# Mutating a minibinder against UPF0102 protein Thein_0643

The target is UPF0102 protein Thein_0643, from Thermodesulfobacteriota. Its binding site combines a helix near the start of the chain with neighboring strands and loops.

Target sequence: MGSFAEELACRYFKLKGYKVLAQNWRTRYGEIDLIVKRKDTLVFVEVKARQSLRKGTPEEALTPSKQKKLLTLAKLYLQQEKIKPKKVRFDLVAVDFSEKKPQLRHYQGVIEDDY

Starting minibinder, 76 residues in three helices: SEEAKRLIREAQDEVNAEYREEIERRLAAGELNDAQAERLLEEAFHRAYERYEEVQGPEAYDALVEELREEARREQ

All structures and effects on binding described here come from computation, not experiment. Each candidate is made from and compared with the parent sequence, the best design up to that point.

## H46V

What happens when valine replaces His46 in binder helix 2?

Result: H46V is predicted to improve binding and is kept. The starting design has no reliably modelled binding position, whereas this candidate docks with Val46 against target Lys101. A small nonpolar group may suit the hydrocarbon stem of that lysine.

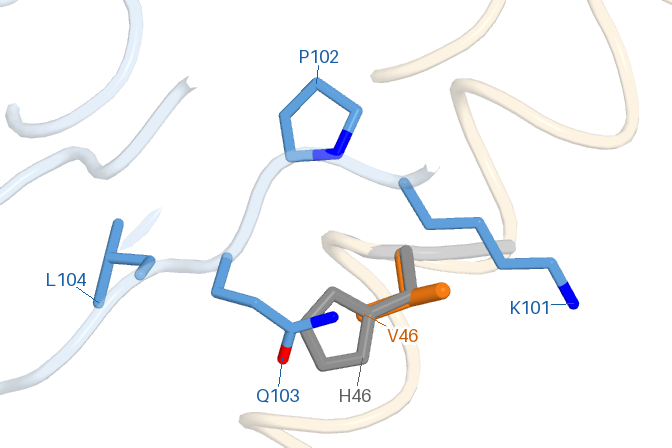
H46V beside target Lys101 to Leu104, with the old side chain gray, the new one orange and target residues blue. Dashes in these pictures mark polar contacts in a single prediction; some don't hold up in repeat predictions, and the text doesn't count them.

## Q12T+R20L+Y49M

How do Q12T and R20L in helix 1 fare alongside Y49M in helix 2?

Result: The candidate comes out far behind in the prediction and is dropped. In the parent sequence, Gln12 hydrogen-bonds to the backbone of target Leu8 and rests on Arg11, while binder Arg20 and Tyr49 lie against target Leu15 and Pro102, respectively. The mutant cannot be placed with confidence, and no single mutation can be blamed.

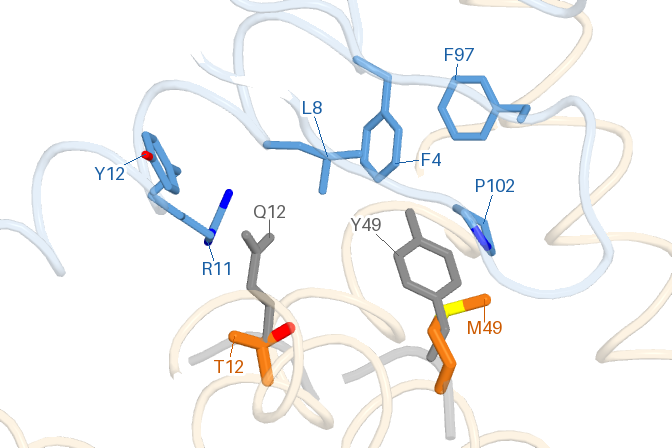
Q12T and Y49M overlaid on the parent pose, near target Leu8, Arg11 and Pro102.

## E42P+F45K+E50R

What follows from placing proline, lysine and arginine together in helix 2?

Result: E42P+F45K+E50R is expected to hurt greatly, so the parent sequence stays. Binder Glu42 only grazes target Tyr12, but Phe45 nestles among target Leu8, Val95, Pro102, Gln103 and Leu104, and Glu50 forms a salt bridge with target Lys101. After mutation, no convincing complex remains. Each change is suspect: proline disrupts helices, lysine brings charge to a nonpolar patch, and arginine could repel target Lys101.

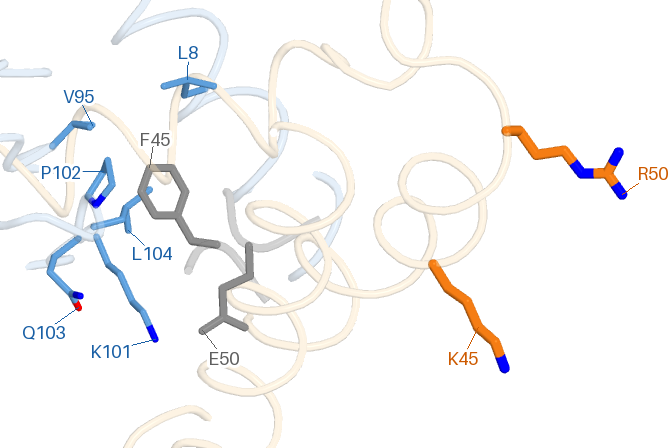
F45K and E50R overlaid on the parent pose, with target Leu8, Val95, Lys101 and Leu104.

## L41Y

Does it matter whether position 41 in helix 2 holds leucine or tyrosine?

Result: L41Y is predicted to improve binding by a large margin and joins the parent sequence. Both side chains lie against target Leu15 and Lys16. The new contacts are hydrogen bonds elsewhere: binder Asn16 to the backbone of target Arg11, Glu38 to target Gln108, and Glu42 to the backbone of target His106. The broader ring may seat the binder so that these groups can meet.

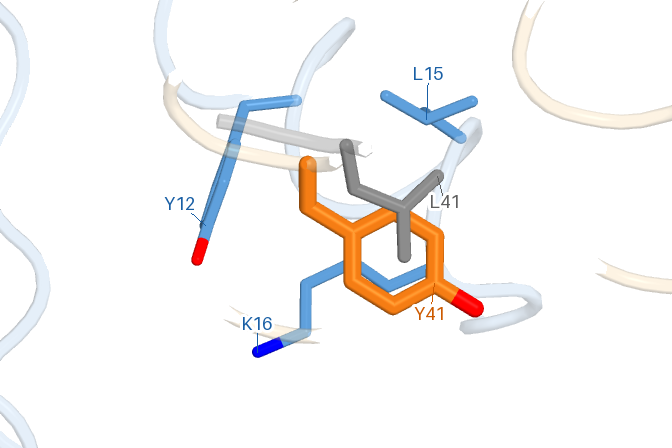
L41Y with target Tyr12, Leu15 and Lys16.

## K5L+A28E+Y49F

What is the effect of K5L and A28E in helix 1, combined with Y49F in helix 2?

Result: The trio is expected to help, and all three mutations carry forward. Binder Leu5 touches target Phe4, as the lysine does, and position 28 has no lasting target contact in either form. Phe49 keeps target Pro102 and adds Leu8. Binder Gln12 also settles against target Leu8, and Glu71 gains packing and a backbone hydrogen bond with target Phe4. Better nonpolar packing is a plausible cause, though this candidate alone cannot divide the credit.

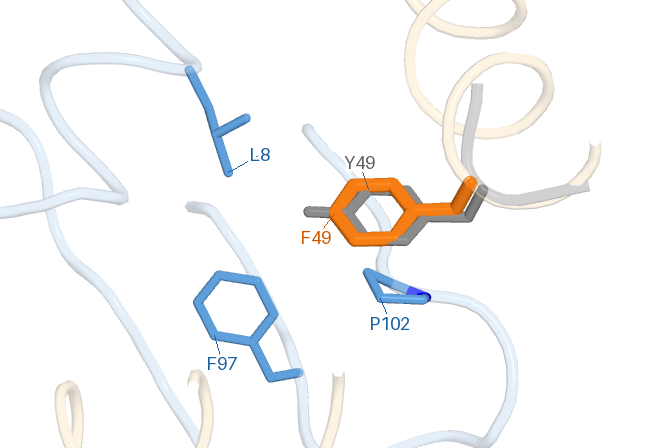
Y49F with target Leu8, Phe97 and Pro102.

## E38D

What does shortening the acidic side chain at position 38 in helix 2 do?

Result: E38D comes out about level in the prediction and is not adopted. Aspartate preserves the salt bridge to target Lys16 but loses the hydrogen bond to target Gln108, suggesting that this bond adds little.

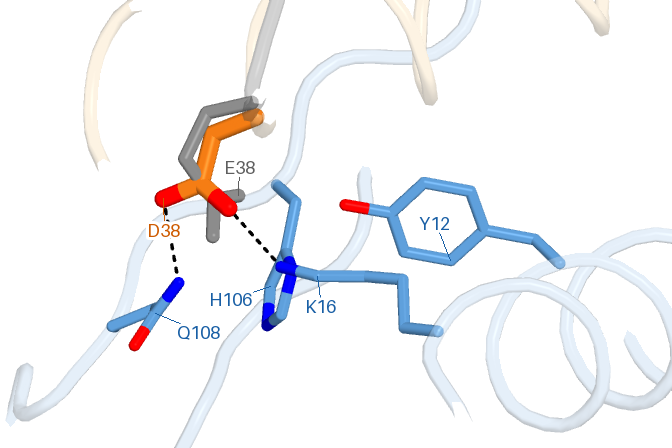
E38D with target Tyr12, Lys16, His106 and Gln108.

## F49Y

What if position 49 in helix 2 returns to tyrosine?

Result: F49Y is predicted to impair binding, so Phe49 stays. Tyrosine retains target Pro102 but loses Leu8. Binder Gln12 also stops packing against target Leu8, although Ala72 gains target Phe97. The added hydroxyl seems ill suited to this nonpolar spot, which supports a role for Y49F in the earlier triple mutant.

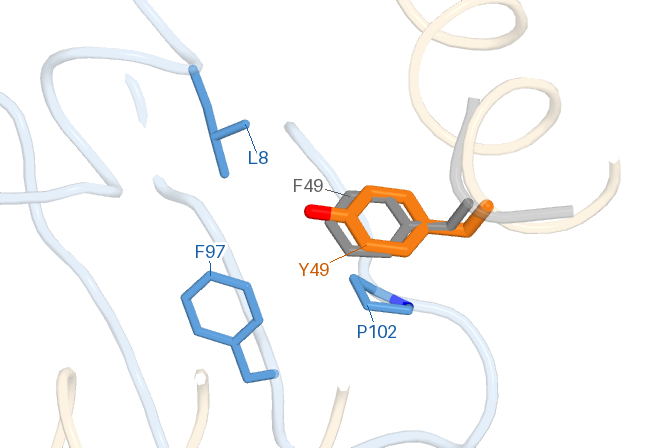
F49Y with target Leu8, Phe97 and Pro102.

## R9Y

How does an aromatic ring compare with Arg9 in binder helix 1?

Result: R9Y is expected to make little difference, and the parent sequence stands. Arginine contacts target Phe4 and Arg11 and pairs with Glu7, at the price of sitting near Arg11's like charge. Tyrosine instead lies along target Glu7, Leu8 and Arg11. Binder Ile8 loses target Phe4, Glu38 its bond to target Gln108, and Glu42 its salt bridge to target Arg105. New packing and reduced repulsion may offset these losses.

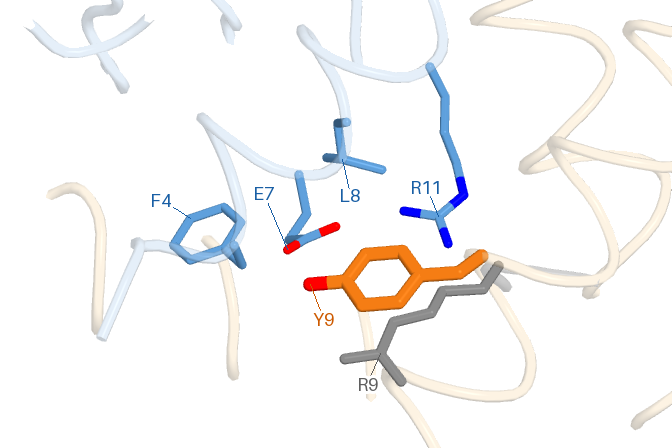
R9Y with target Phe4, Glu7, Leu8 and Arg11.

## R69Y

And what of the same exchange at binder Arg69, in helix 3?

Result: R69Y comes out behind in the prediction and is set aside. Tyrosine still touches target Gln51 and Phe97 and adds Ser98, but arginine's hydrogen bonds to the backbone of target Phe97 and Glu99 disappear. This loop appears to prefer a side chain with several hydrogen-bond donors.

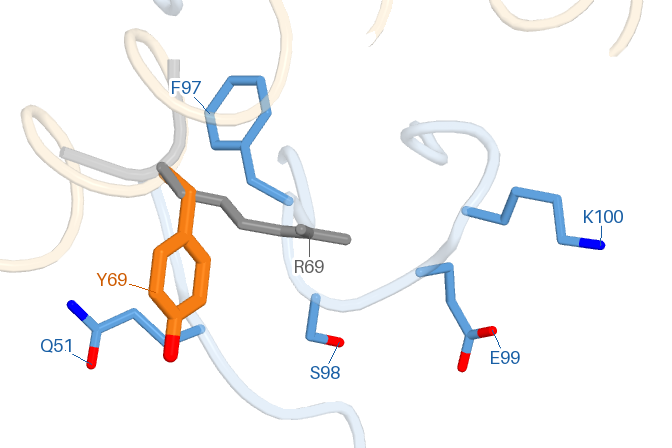
R69Y with target Gln51 and Phe97 to Lys100.

## R9K+N16D+L68Y

Where does a candidate with R9K and N16D in helix 1 and L68Y in helix 3 land?

Result: It is expected to hurt binding and is not kept. Lys9 touches only target Arg11, giving up Phe4 and the Glu7 salt bridge. Binder Asp16 stays on target Leu15 but loses the bond to the Arg11 backbone, perhaps because it lacks asparagine's donor group. Tyr68 adds target Leu8 to Phe4 and Phe97, while binder Ile8 loses target Phe4 and Gln12 loses target Leu8. A looser helix 1 could explain the outcome, but the mutations are not separated.

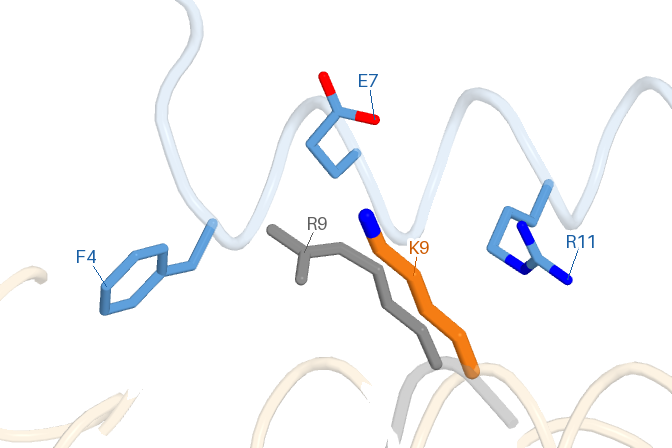
R9K with target Phe4, Glu7 and Arg11.

## Y41E+V65F+R69W

What comes of a glutamate in helix 2 and two aromatic residues in helix 3?

Result: Y41E+V65F+R69W is predicted to impair binding severely and is discarded. In the parent sequence, Tyr41 covers target Leu15 and Lys16, Val65 meets target Pro102, and Arg69 bonds to the target loop's backbone. The candidate has no dependable docked arrangement. Charge beside target Leu15, crowding at Pro102 and lost loop bonds could each contribute.

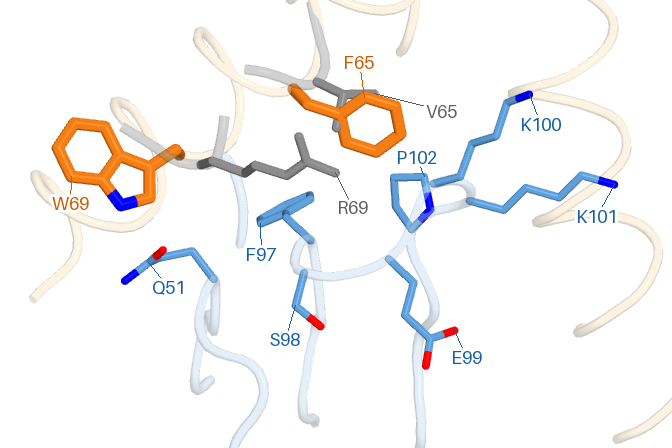
R69W and V65F overlaid on the parent pose, with target Gln51 and Phe97 to Pro102.

## F45K

What does F45K in helix 2 do on its own?

Result: It comes out far behind in the prediction, and Phe45 remains. Without the ring that fills the patch around target Leu8, Val95, Pro102 and Leu104, the binder cannot be reliably positioned. Burying a charge there is probably costly. This mutation could by itself account for the outcome of E42P+F45K+E50R, though its companions need not be harmless.

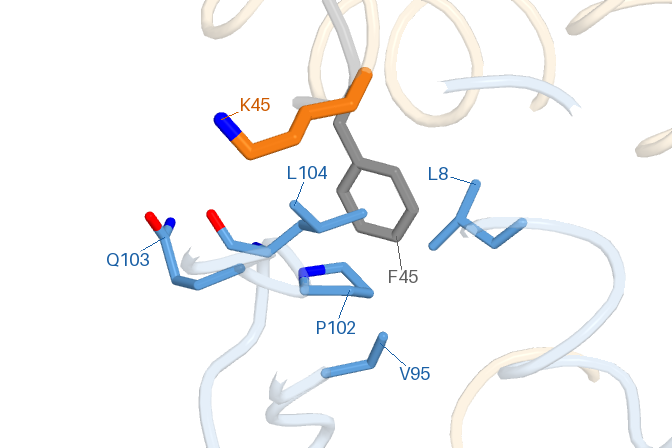
F45K with target Leu8, Val95 and Pro102 to Leu104.

## Q12Y

How does tyrosine fare in place of Gln12 in binder helix 1?

Result: Predicted binding is essentially unchanged, and Q12Y is not carried forward. The ring keeps contact with target Leu8 and Arg11 but drops the hydrogen bond to the Leu8 backbone. Binder Asp13 gains packing against target Arg11, while Val46 and Glu71 lose theirs against target Lys101 and Phe4. The hydrogen bond seems dispensable when a ring fills the space.

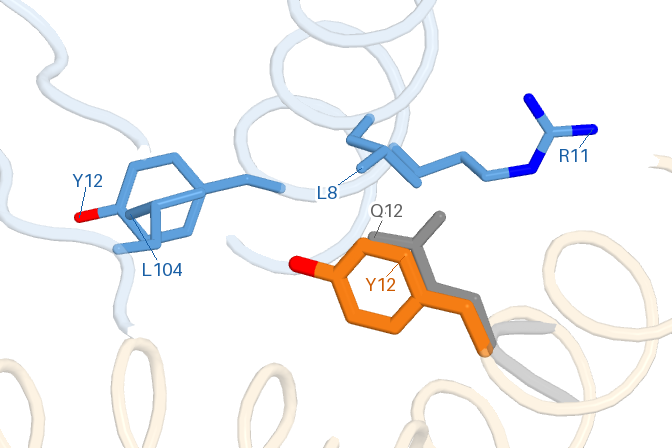
Binder mutation Q12Y with the target's Leu8, Arg11, Tyr12 and Leu104.

## E75Q

What happens when binder Glu75, at the end of helix 3, becomes neutral glutamine?

Result: E75Q is expected neither to help nor to hurt, leaving the parent sequence in place. Either residue touches target Ser3, so the charge probably matters little.

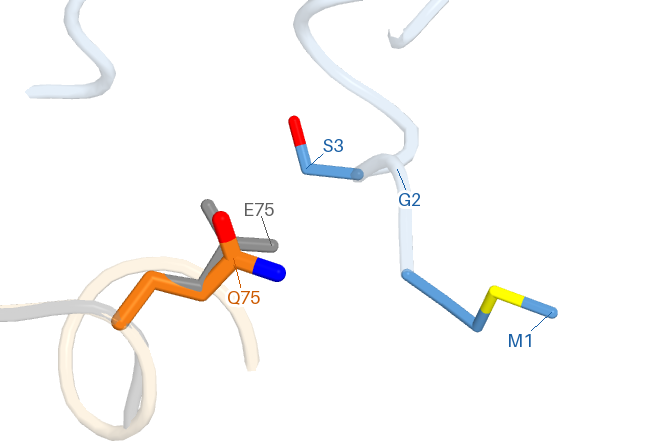
E75Q with target Met1, Gly2 and Ser3.

## Q12Y+F49M+E75H

What is the outcome of Q12Y, F49M and E75H, one in each helix?

Result: Together they are predicted to impair binding, and none is kept. Binder Tyr12 again lacks the backbone bond, His75 still meets target Ser3, and Met49 holds target Pro102 but not Leu8. Binder Asn16 loses its bond to target Arg11, and Phe45 loses target Val95. New contacts from binder Tyr41, Arg69 and Ala72 to target Tyr12, Ser98 and Phe97 apparently do not compensate. F49M is a reasonable suspect, since Q12Y alone is neutral, but it is not isolated.

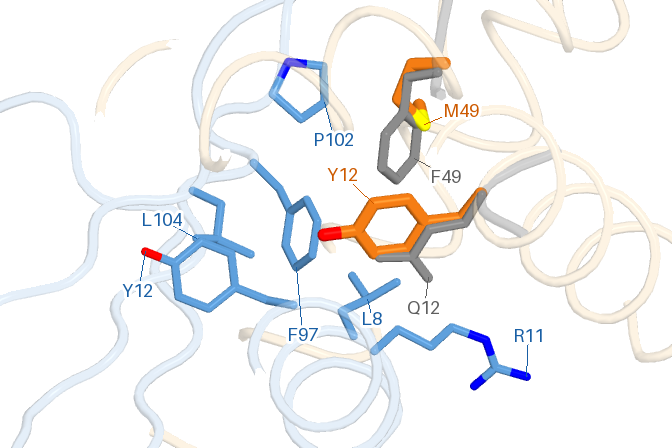
Q12Y and F49M with target Leu8, Arg11, Phe97 and Pro102.

## Y41E+E42D+R73N

How do Y41E and E42D in helix 2 combine with R73N in helix 3?

Result: The set is expected to hurt greatly and is rejected. Glu41 still lies against target Leu15 and Lys16. Asp42 hydrogen-bonds to target Tyr12, giving up the Arg105 salt bridge and His106 backbone bond, and Asn73 only brushes target Gln51, to which arginine bonds. Binder Glu38, Phe45 and Val65 also lose target Gln108, Val95 and Pro102, respectively. Shorter reach and a charge beside target Leu15 may both be responsible.

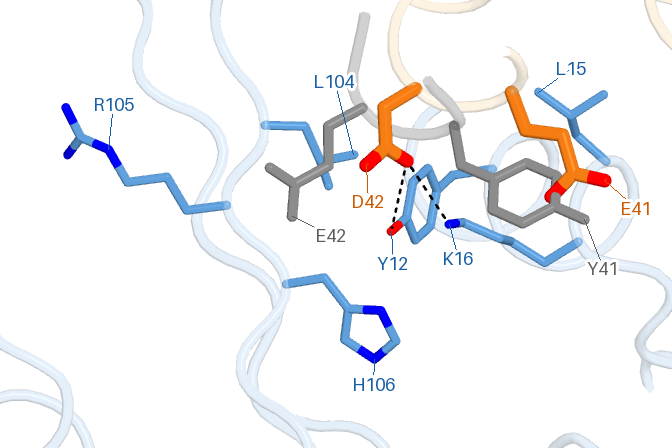
E42D and Y41E with target Tyr12, Leu15, Lys16, Arg105 and His106.

## K5L+A28E+L41Y+H46V+Y49F

The best design in the series carries these five mutations and comes out far ahead of the start in the prediction, with a confidently modelled interface.

Final sequence: SEEALRLIREAQDEVNAEYREEIERRLEAGELNDAQAERLYEEAFVRAFERYEEVQGPEAYDALVEELREEARREQ

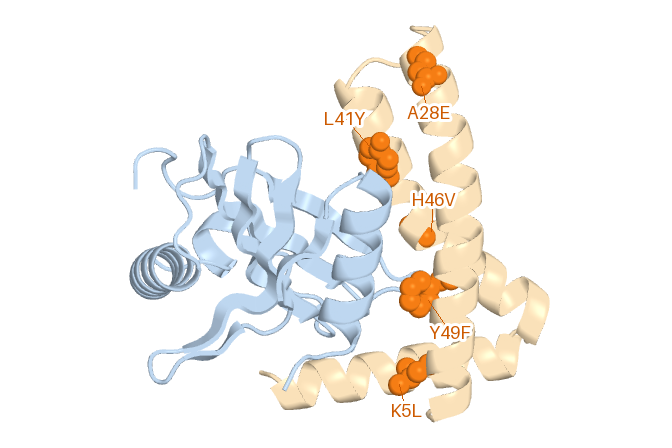
The final complex, with the target pale blue, the binder pale orange and side chains that differ from the start as orange spheres.

Against this target, the predictions favor a nonpolar center on binder helix 2: phenylalanine at 45 for the patch around target Val95 and Leu104, phenylalanine at 49 to span target Leu8 and Pro102, compact valine at 46, and tyrosine at 41 over target Leu15 and Lys16. Around that center they favor polar side chains with enough reach, most clearly Arg69 for the target loop's backbone and, less certainly, Glu42 for target Arg105 and His106. Binder positions 9, 12, 38 and 75 each tolerate the single mutation tried.

The predictions argue against lysine at binder position 45, a ring hydroxyl at 49, and trading Arg69's hydrogen bonds for aromatic bulk. Glutamate at 41 also looks worth avoiding, although it appears only alongside other mutations.